Interviewer: The target is a macro domain-containing protein from Porphyromonas.

Target sequence: MTARQLPNGWQQLSDRSDSQYTPECISVLQENEIFIFGSNLLGRHMGGAARTAHRVFNAEMGVFEGLTGQAYALPTLDKDMHPVTPEALRASFHRLLLFVLDHSKLTFYLTEVGCGIAGWPIEDVRDLLWKAVRELSEEAYELRAMPTNLLIPKRFSKS

Starting minibinder sequence: MSALVRYLRAAFFAEGDEEHARDFDEQEREYARRFIAEFEERDLSPEEKEAIERLKRILEEQEQ

In silico complex, binder last:
Amino acid sequence: MTARQLPNGWQQLSDRSDSQYTPECISVLQENEIFIFGSNLLGRHMGGAARTAHRVFNAEMGVFEGLTGQAYALPTLDKDMHPVTPEALRASFHRLLLFVLDHSKLTFYLTEVGCGIAGWPIEDVRDLLWKAVRELSEEAYELRAMPTNLLIPKRFSKS
Amino acid sequence: MSALVRYLRAAFFAEGDEEHARDFDEQEREYARRFIAEFEERDLSPEEKEAIERLKRILEEQEQ
């Protein structure tokens, strides 16, 4: 017994090329591609990546979590415009990962959610993302795998 | 700087912040009015209050 068994729908990051990470600027997507952005709980998509999500990818105003148009809202700010708790962010990553795995025909591009307006350090958000991975699959965590149809920022890969 | 101030800057203020407001279309003006109404009565820090007051001034100037 010499190989770990990765669950279906996961891919080790070591098998990815640089082009399989989220580009720094996304201005156009194919029909089955989804822009994941950081939202506030008011659903007011007026600044940063949320503005792009609304104006370019048809994110619906008022919807603070989940898929509308070609955009997936992931809450990073609460109704007072304070950063959400780390536990809330991890839980939102958990729900995102389940959604991604359940929609294998879509390709998701995760942006550096929480690291702009909400002010999270990159490493803190990265660590919460990987904690959510571990909750879904110890094996995926140990093998540094992500869902095959989820691209992440290079800075979230720990390398 | 608080996340609220960063949001206001990204949503409504000119990049570089050299006293240049972004030009608003009518929908953006409506969102600005609603944001002011929703946040004006909250327990805001001095920096947050100043940002709200700046947004109010910009909106008044554009509506003339």

Designer: Every structure and binding effect here is computed, not measured.

Interviewer: If we swap the binder's Ala3 to Tyr, do we lose predicted affinity?

Designer: Yes, it falls. Ala3, in helix 1, only grazes the target's Leu77, Met81, Pro83, Ile117 and Ala118. The mutant cannot be placed reliably, so crowding by the larger ring is only a guess.

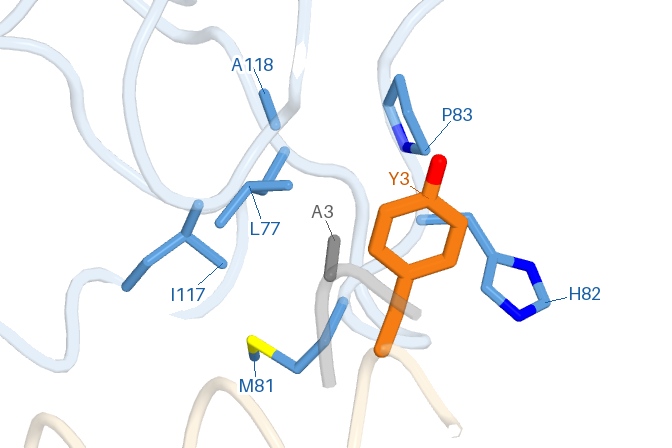
Ala3 to Tyr near the target's Met81, Pro83 and Ile117, with the old side chain gray, the new one orange and target residues blue. Throughout, dashed lines are the polar contacts of just the one model drawn; the text follows the consensus of the predictions, so the two can differ.

Interviewer: Might the Phe39 to Tyr mutant be expected to bind more poorly?

Designer: Yes, poorer binding is expected. Phe39, in helix 2, rests against the target's Leu42, Asp80 and Met81. The mutant's position is uncertain, but the added hydroxyl may be hard to accommodate in that partly greasy patch.

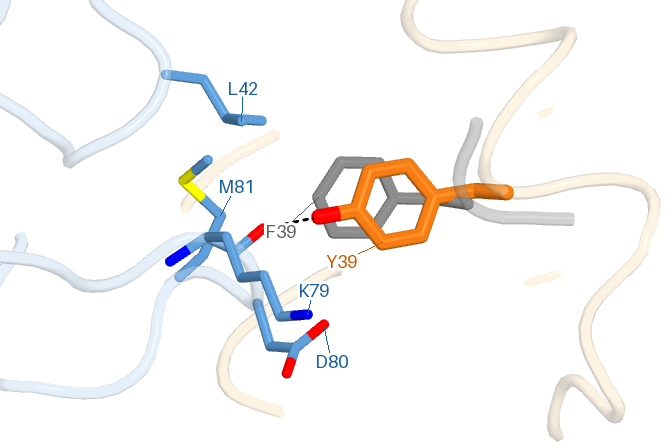
Phe39 to Tyr beside the target's Leu42, Asp80 and Met81.

Interviewer: Explain what Arg34 to Glu does to binding.

Designer: It enhances predicted binding. Arg34, in helix 2, puts a positive charge near the target's Arg44. Glu makes only glancing contact there, so the gain probably comes from removing repulsion. This mutant becomes the parent sequence.

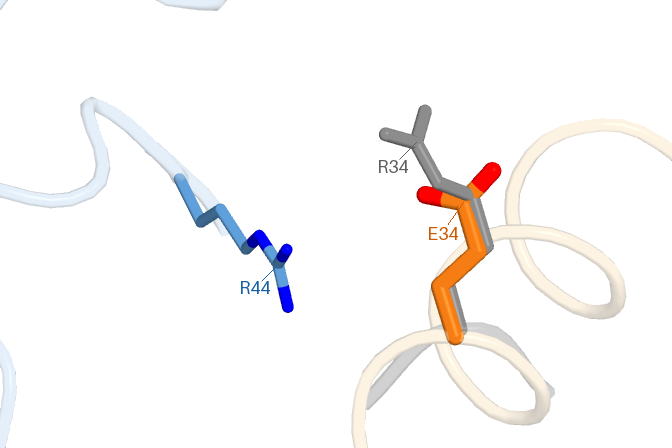
Arg34 to Glu beside the target's Arg44.

Interviewer: Tell me whether Ala11 to Lys leaves binding better or worse than the parent sequence.

Designer: Far worse, by prediction. Ala11, in helix 1, sits against the target's Met46. With Lys, no dependable arrangement emerges; a long, charged side chain probably fits badly against that nonpolar neighbor.

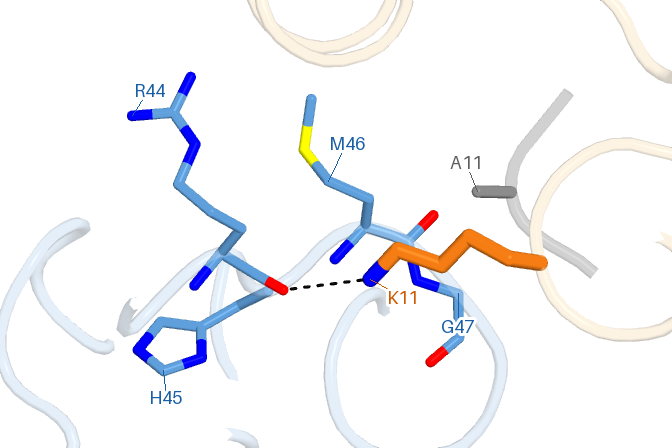
Ala11 to Lys near the target's Arg44, Met46 and Gly47.

Interviewer: Is Ala11 to Ser an upgrade or a downgrade?

Designer: Neither; a sideways move in predicted binding. Ser keeps the contact with the target's Met46, and the binder's Phe35 picks up the target's Met81. Given the Lys result, small size seems to matter here, while mild polarity is tolerated. Ala stays.

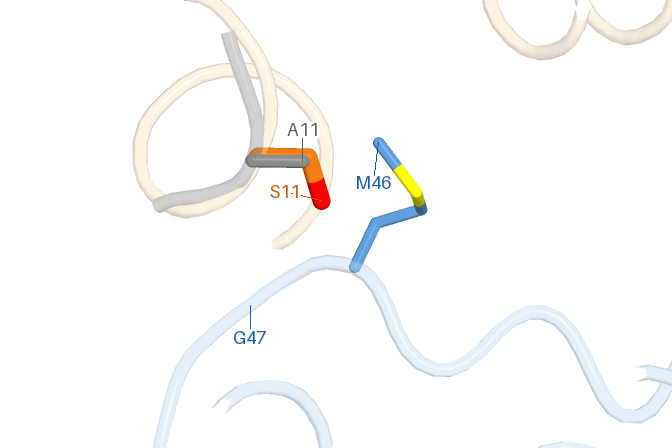
Ala11 to Ser beside the target's Met46 and Gly47.

Interviewer: If we swap the binder's Arg42 to Thr, does predicted affinity drop?

Designer: Yes. From the loop after helix 2, Arg42 forms a salt bridge with the target's Asp80 and a hydrogen bond to its Lys79 backbone. Short, neutral Thr makes no lasting contact. A new salt bridge from the binder's Glu34 to the target's Arg44 apparently cannot compensate.

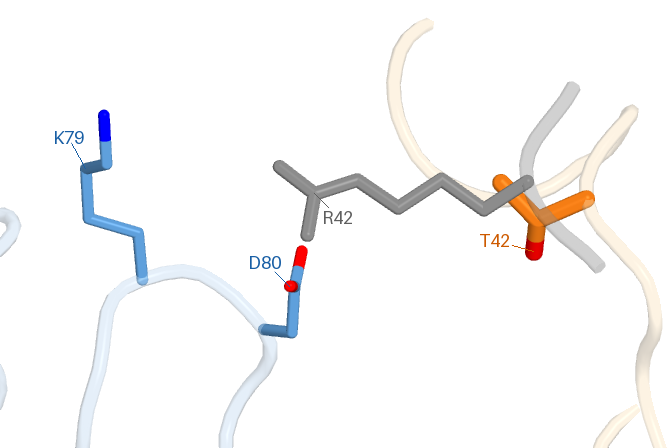
Arg42 to Thr near the target's Lys79 and Asp80.

Interviewer: Would you expect Glu28 to Tyr to weaken binding?

Designer: No; binding should be similar. Glu28, in helix 2, touches the target's Met46 and forms salt bridges with its Arg51 and Arg55. Tyr keeps only the Met46 contact, while the binder's Ala3 settles against the target's Ile117. Perhaps packing offsets the lost bridges, or they contribute little. Glu stays.

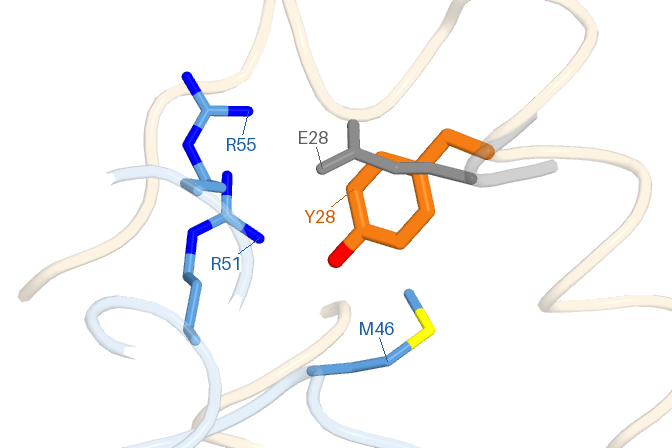
Glu28 to Tyr beside the target's Met46, Arg51 and Arg55.

Interviewer: What does Arg6 to Met do to binding?

Designer: It impairs binding in the prediction. Arg6, in helix 1, lies against the target's Ile117 and hydrogen bonds to that residue's backbone. Met preserves the packing, but its side chain cannot donate the bond, which likely explains the loss.

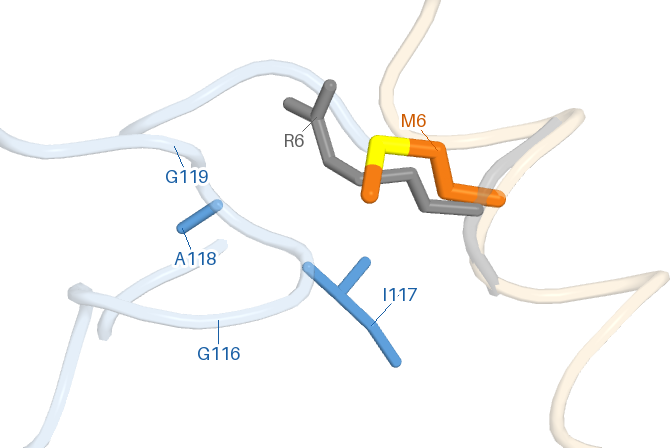
Arg6 to Met near the target's Gly116, Ile117 and Ala118.

Interviewer: Take Leu4 to Tyr, Ala10 to Thr and Glu28 to His together. Better or worse than the parent sequence?

Designer: Predicted binding is far worse. In helix 1, Leu4 meets the target's Met81 and Ala10 nestles against its Gly47 and Ile117, while Glu28 in helix 2 pairs with its Arg51 and Arg55. The mutant has no trustworthy placement. Extra bulk in helix 1 could interfere, but no single swap can be blamed.

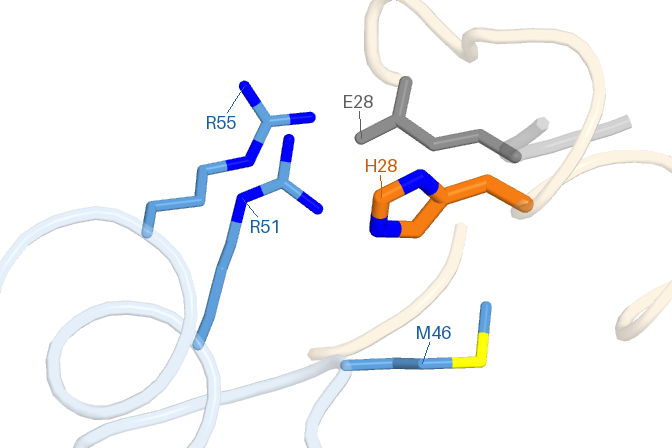
Glu28 to His, one of the combined swaps, near the target's Met46, Arg51 and Arg55.

Interviewer: For binding, is Arg42 to Lys an upgrade or a downgrade?

Designer: A predicted upgrade, and the new parent sequence. Lys keeps the salt bridge to the target's Asp80 but drops the hydrogen bond to its Lys79. Elsewhere, the binder's Phe35 gains the target's Met81, and the binder's Asp25 loses its bridge to the target's Arg55. Alongside Thr, this suggests a long, positive side chain matters, though the contacts don't show why Lys beats Arg.

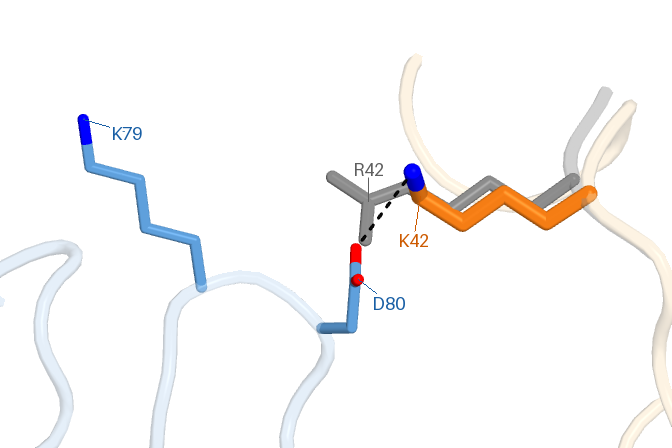
Arg42 to Lys beside the target's Lys79 and Asp80.

Interviewer: If we combine Phe12 to Tyr, Glu28 to Trp and Phe39 to Tyr, do we lose affinity?

Designer: Yes, predicted affinity falls sharply. In the parent sequence, Phe12 in helix 1 touches the target's Met46, Glu28 bridges to its Arg51 and Arg55, and Phe39 contacts its Asp80 and Met81. How the mutant sits is unresolved. Tyr39 was unfavorable alone, so it may contribute, but the other swaps could too.

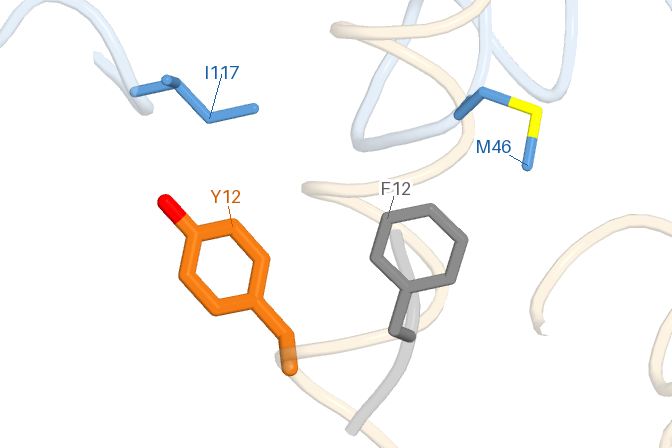
Phe12 to Tyr near the target's Met46 and Ile117, with the mutant laid onto the parent sequence's pose.

Interviewer: Might Phe24 to Met be expected to bind more poorly?

Designer: No; it should bind better, and it becomes the parent sequence. Neither side chain at this loop position holds a contact with the target. The binder's nearby Arg22 now rests on the target's Arg51 and is no longer close to its positive Arg55. The benefit may be indirect, through a shift in the loop.

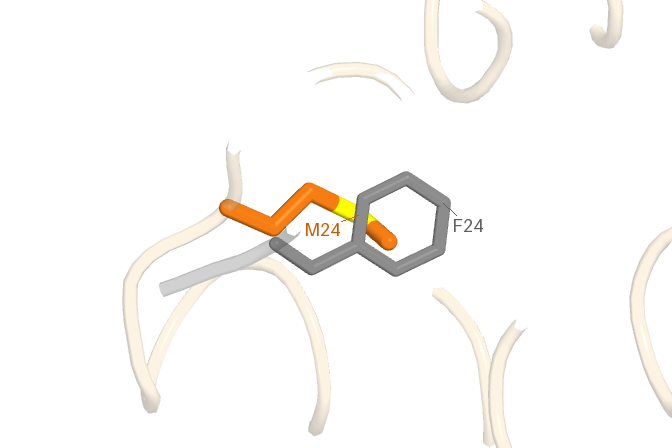
Phe24 to Met, with no target residue close enough to be drawn.

Interviewer: Explain the effect of Tyr7 to Phe.

Designer: It leaves predicted binding about unchanged. Tyr7, in helix 1, packs against the target's Met46, Met81 and Ile117 and hydrogen bonds to its Arg44 backbone. Phe loses the bond and keeps the packing, so the ring seems to do most of the work. Tyr stays.

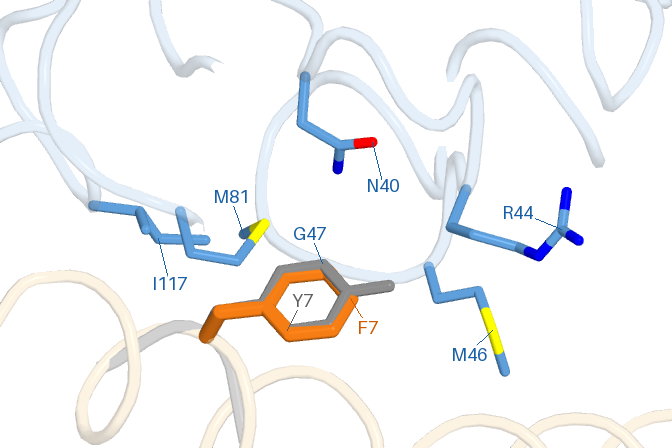
Tyr7 to Phe among the target's Arg44, Met46, Met81 and Ile117.

Interviewer: Tell me whether Ala3 to Tyr is better or worse in this parent sequence.

Designer: Worse, as modeled. Where Ala only brushes the target, Tyr leans on its His82 and Pro83. However, the binder's Tyr7 loses the target's Met46, and the binder's Ala10 loses the target's Gly47. The ring may be nudging helix 1 out of place.

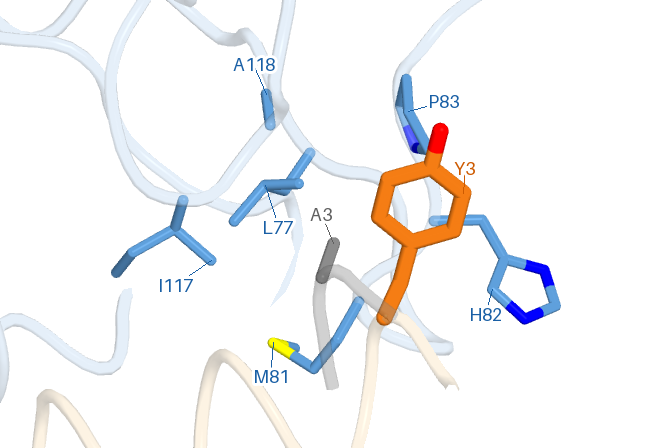
Ala3 to Tyr beside the target's Met81, His82 and Pro83.

Interviewer: Are Leu8 to Ile, Tyr31 to Ser and Ile52 to Leu together an upgrade or a downgrade?

Designer: A predicted upgrade, and all three enter the parent sequence. Positions 8, in helix 1, and 52, in helix 3, have no persistent target contact before or after. In helix 2, Tyr31 lay against the target's Met46 and Met61, whereas Ser31 makes a backbone hydrogen bond with its Arg44. The binder's Phe35 also shifts from the target's Met81 to that arginine. A smaller residue might let helix 2 settle better, but no swap is isolated for credit.

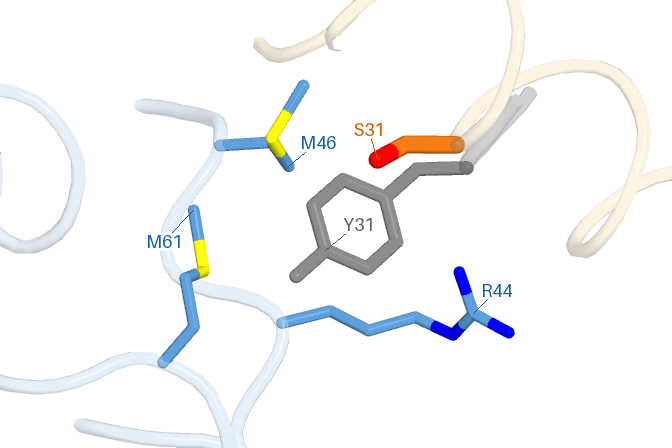
Tyr31 to Ser, one of the combined swaps, near the target's Arg44, Met46 and Met61.

Interviewer: If we swap Glu38 to His, do we lose affinity?

Designer: No, predicted affinity is kept. Glu38, in helix 2, forms a salt bridge with the target's Arg44. His instead touches the target's Leu42 and hydrogen bonds to its Lys79 backbone. Helix 1 both gains and loses contacts, and the exchanges seem to cancel. Glu stays.

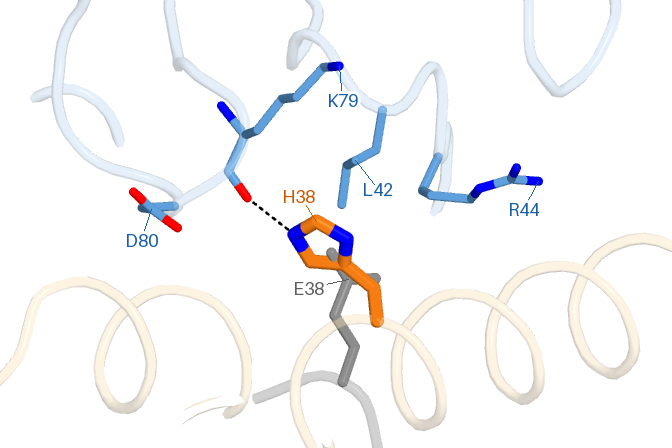
Glu38 to His among the target's Leu42, Arg44 and Lys79.

Interviewer: With the parent sequence as it now stands, might Ala3 to Tyr bind more poorly?

Designer: Yes, weaker binding is expected. Tyr again reaches the target's His82 and Pro83, which Ala hardly engages. Despite some new contacts elsewhere, the binder's Ala10 loses the target's Gly47, and the binder's Phe39 loses the target's Leu42 and Met81. The ring seems to gain its contacts at the expense of the wider fit, so Ala stays.

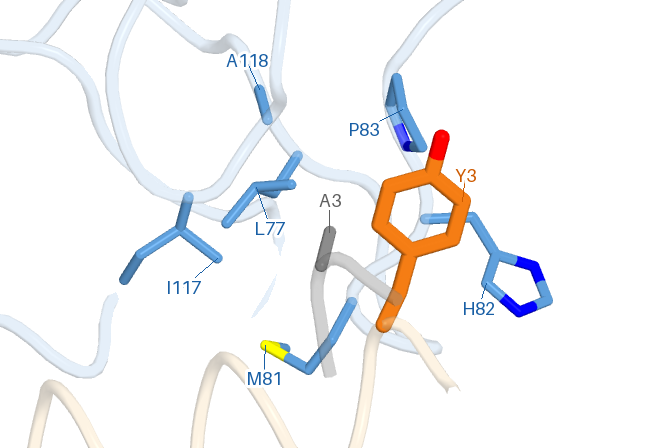
Ala3 to Tyr near the target's His82, Pro83 and Ile117.

Interviewer: Which design comes out best overall?

Designer: The one carrying Leu8 to Ile, Phe24 to Met, Tyr31 to Ser, Arg34 to Glu, Arg42 to Lys and Ile52 to Leu. It is predicted to bind far better than the start, with a confidently modeled interface.

Final sequence: MSALVRYIRAAFFAEGDEEHARDMDEQERESAREFIAEFEEKDLSPEEKEALERLKRILEEQEQ

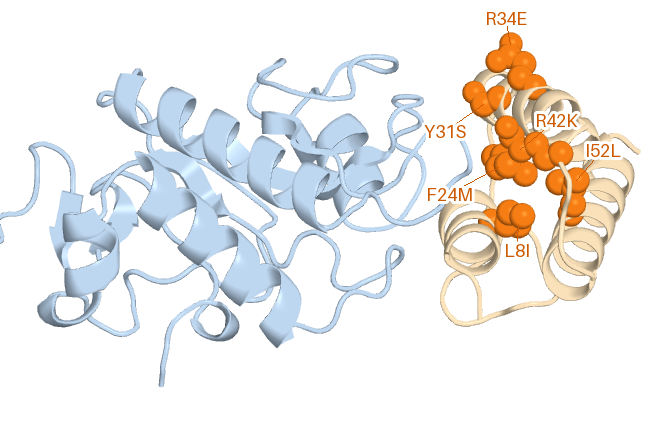
The whole final complex, with the target pale blue, the binder pale orange and side chains that differ from the start as orange spheres.

Interviewer: So what does this target want from a binder?

Designer: The predictions favor close packing against the target's Met46, Met81 and Ile117. On the binder, that means an aromatic ring at 7, a small residue at 11, Phe at 39 and an Arg at 6 that bonds to the target's backbone. Leu4 and Ala10 share that surface, though neither was varied alone.

Around that core, they favor Lys at binder position 42 facing the target's Asp80, and Glu over Arg at 34 near the target's Arg44. The binder's Ser31 and Phe35 also meet that arginine, and Met is preferred to Phe at loop position 24. The salt bridges from the binder's Glu28 and Glu38 appear replaceable when other contacts form.

The binder changes to avoid, by these predictions, are Tyr at 3 or 39, Lys at 11, and giving up the long, positive side chains at 6 and 42.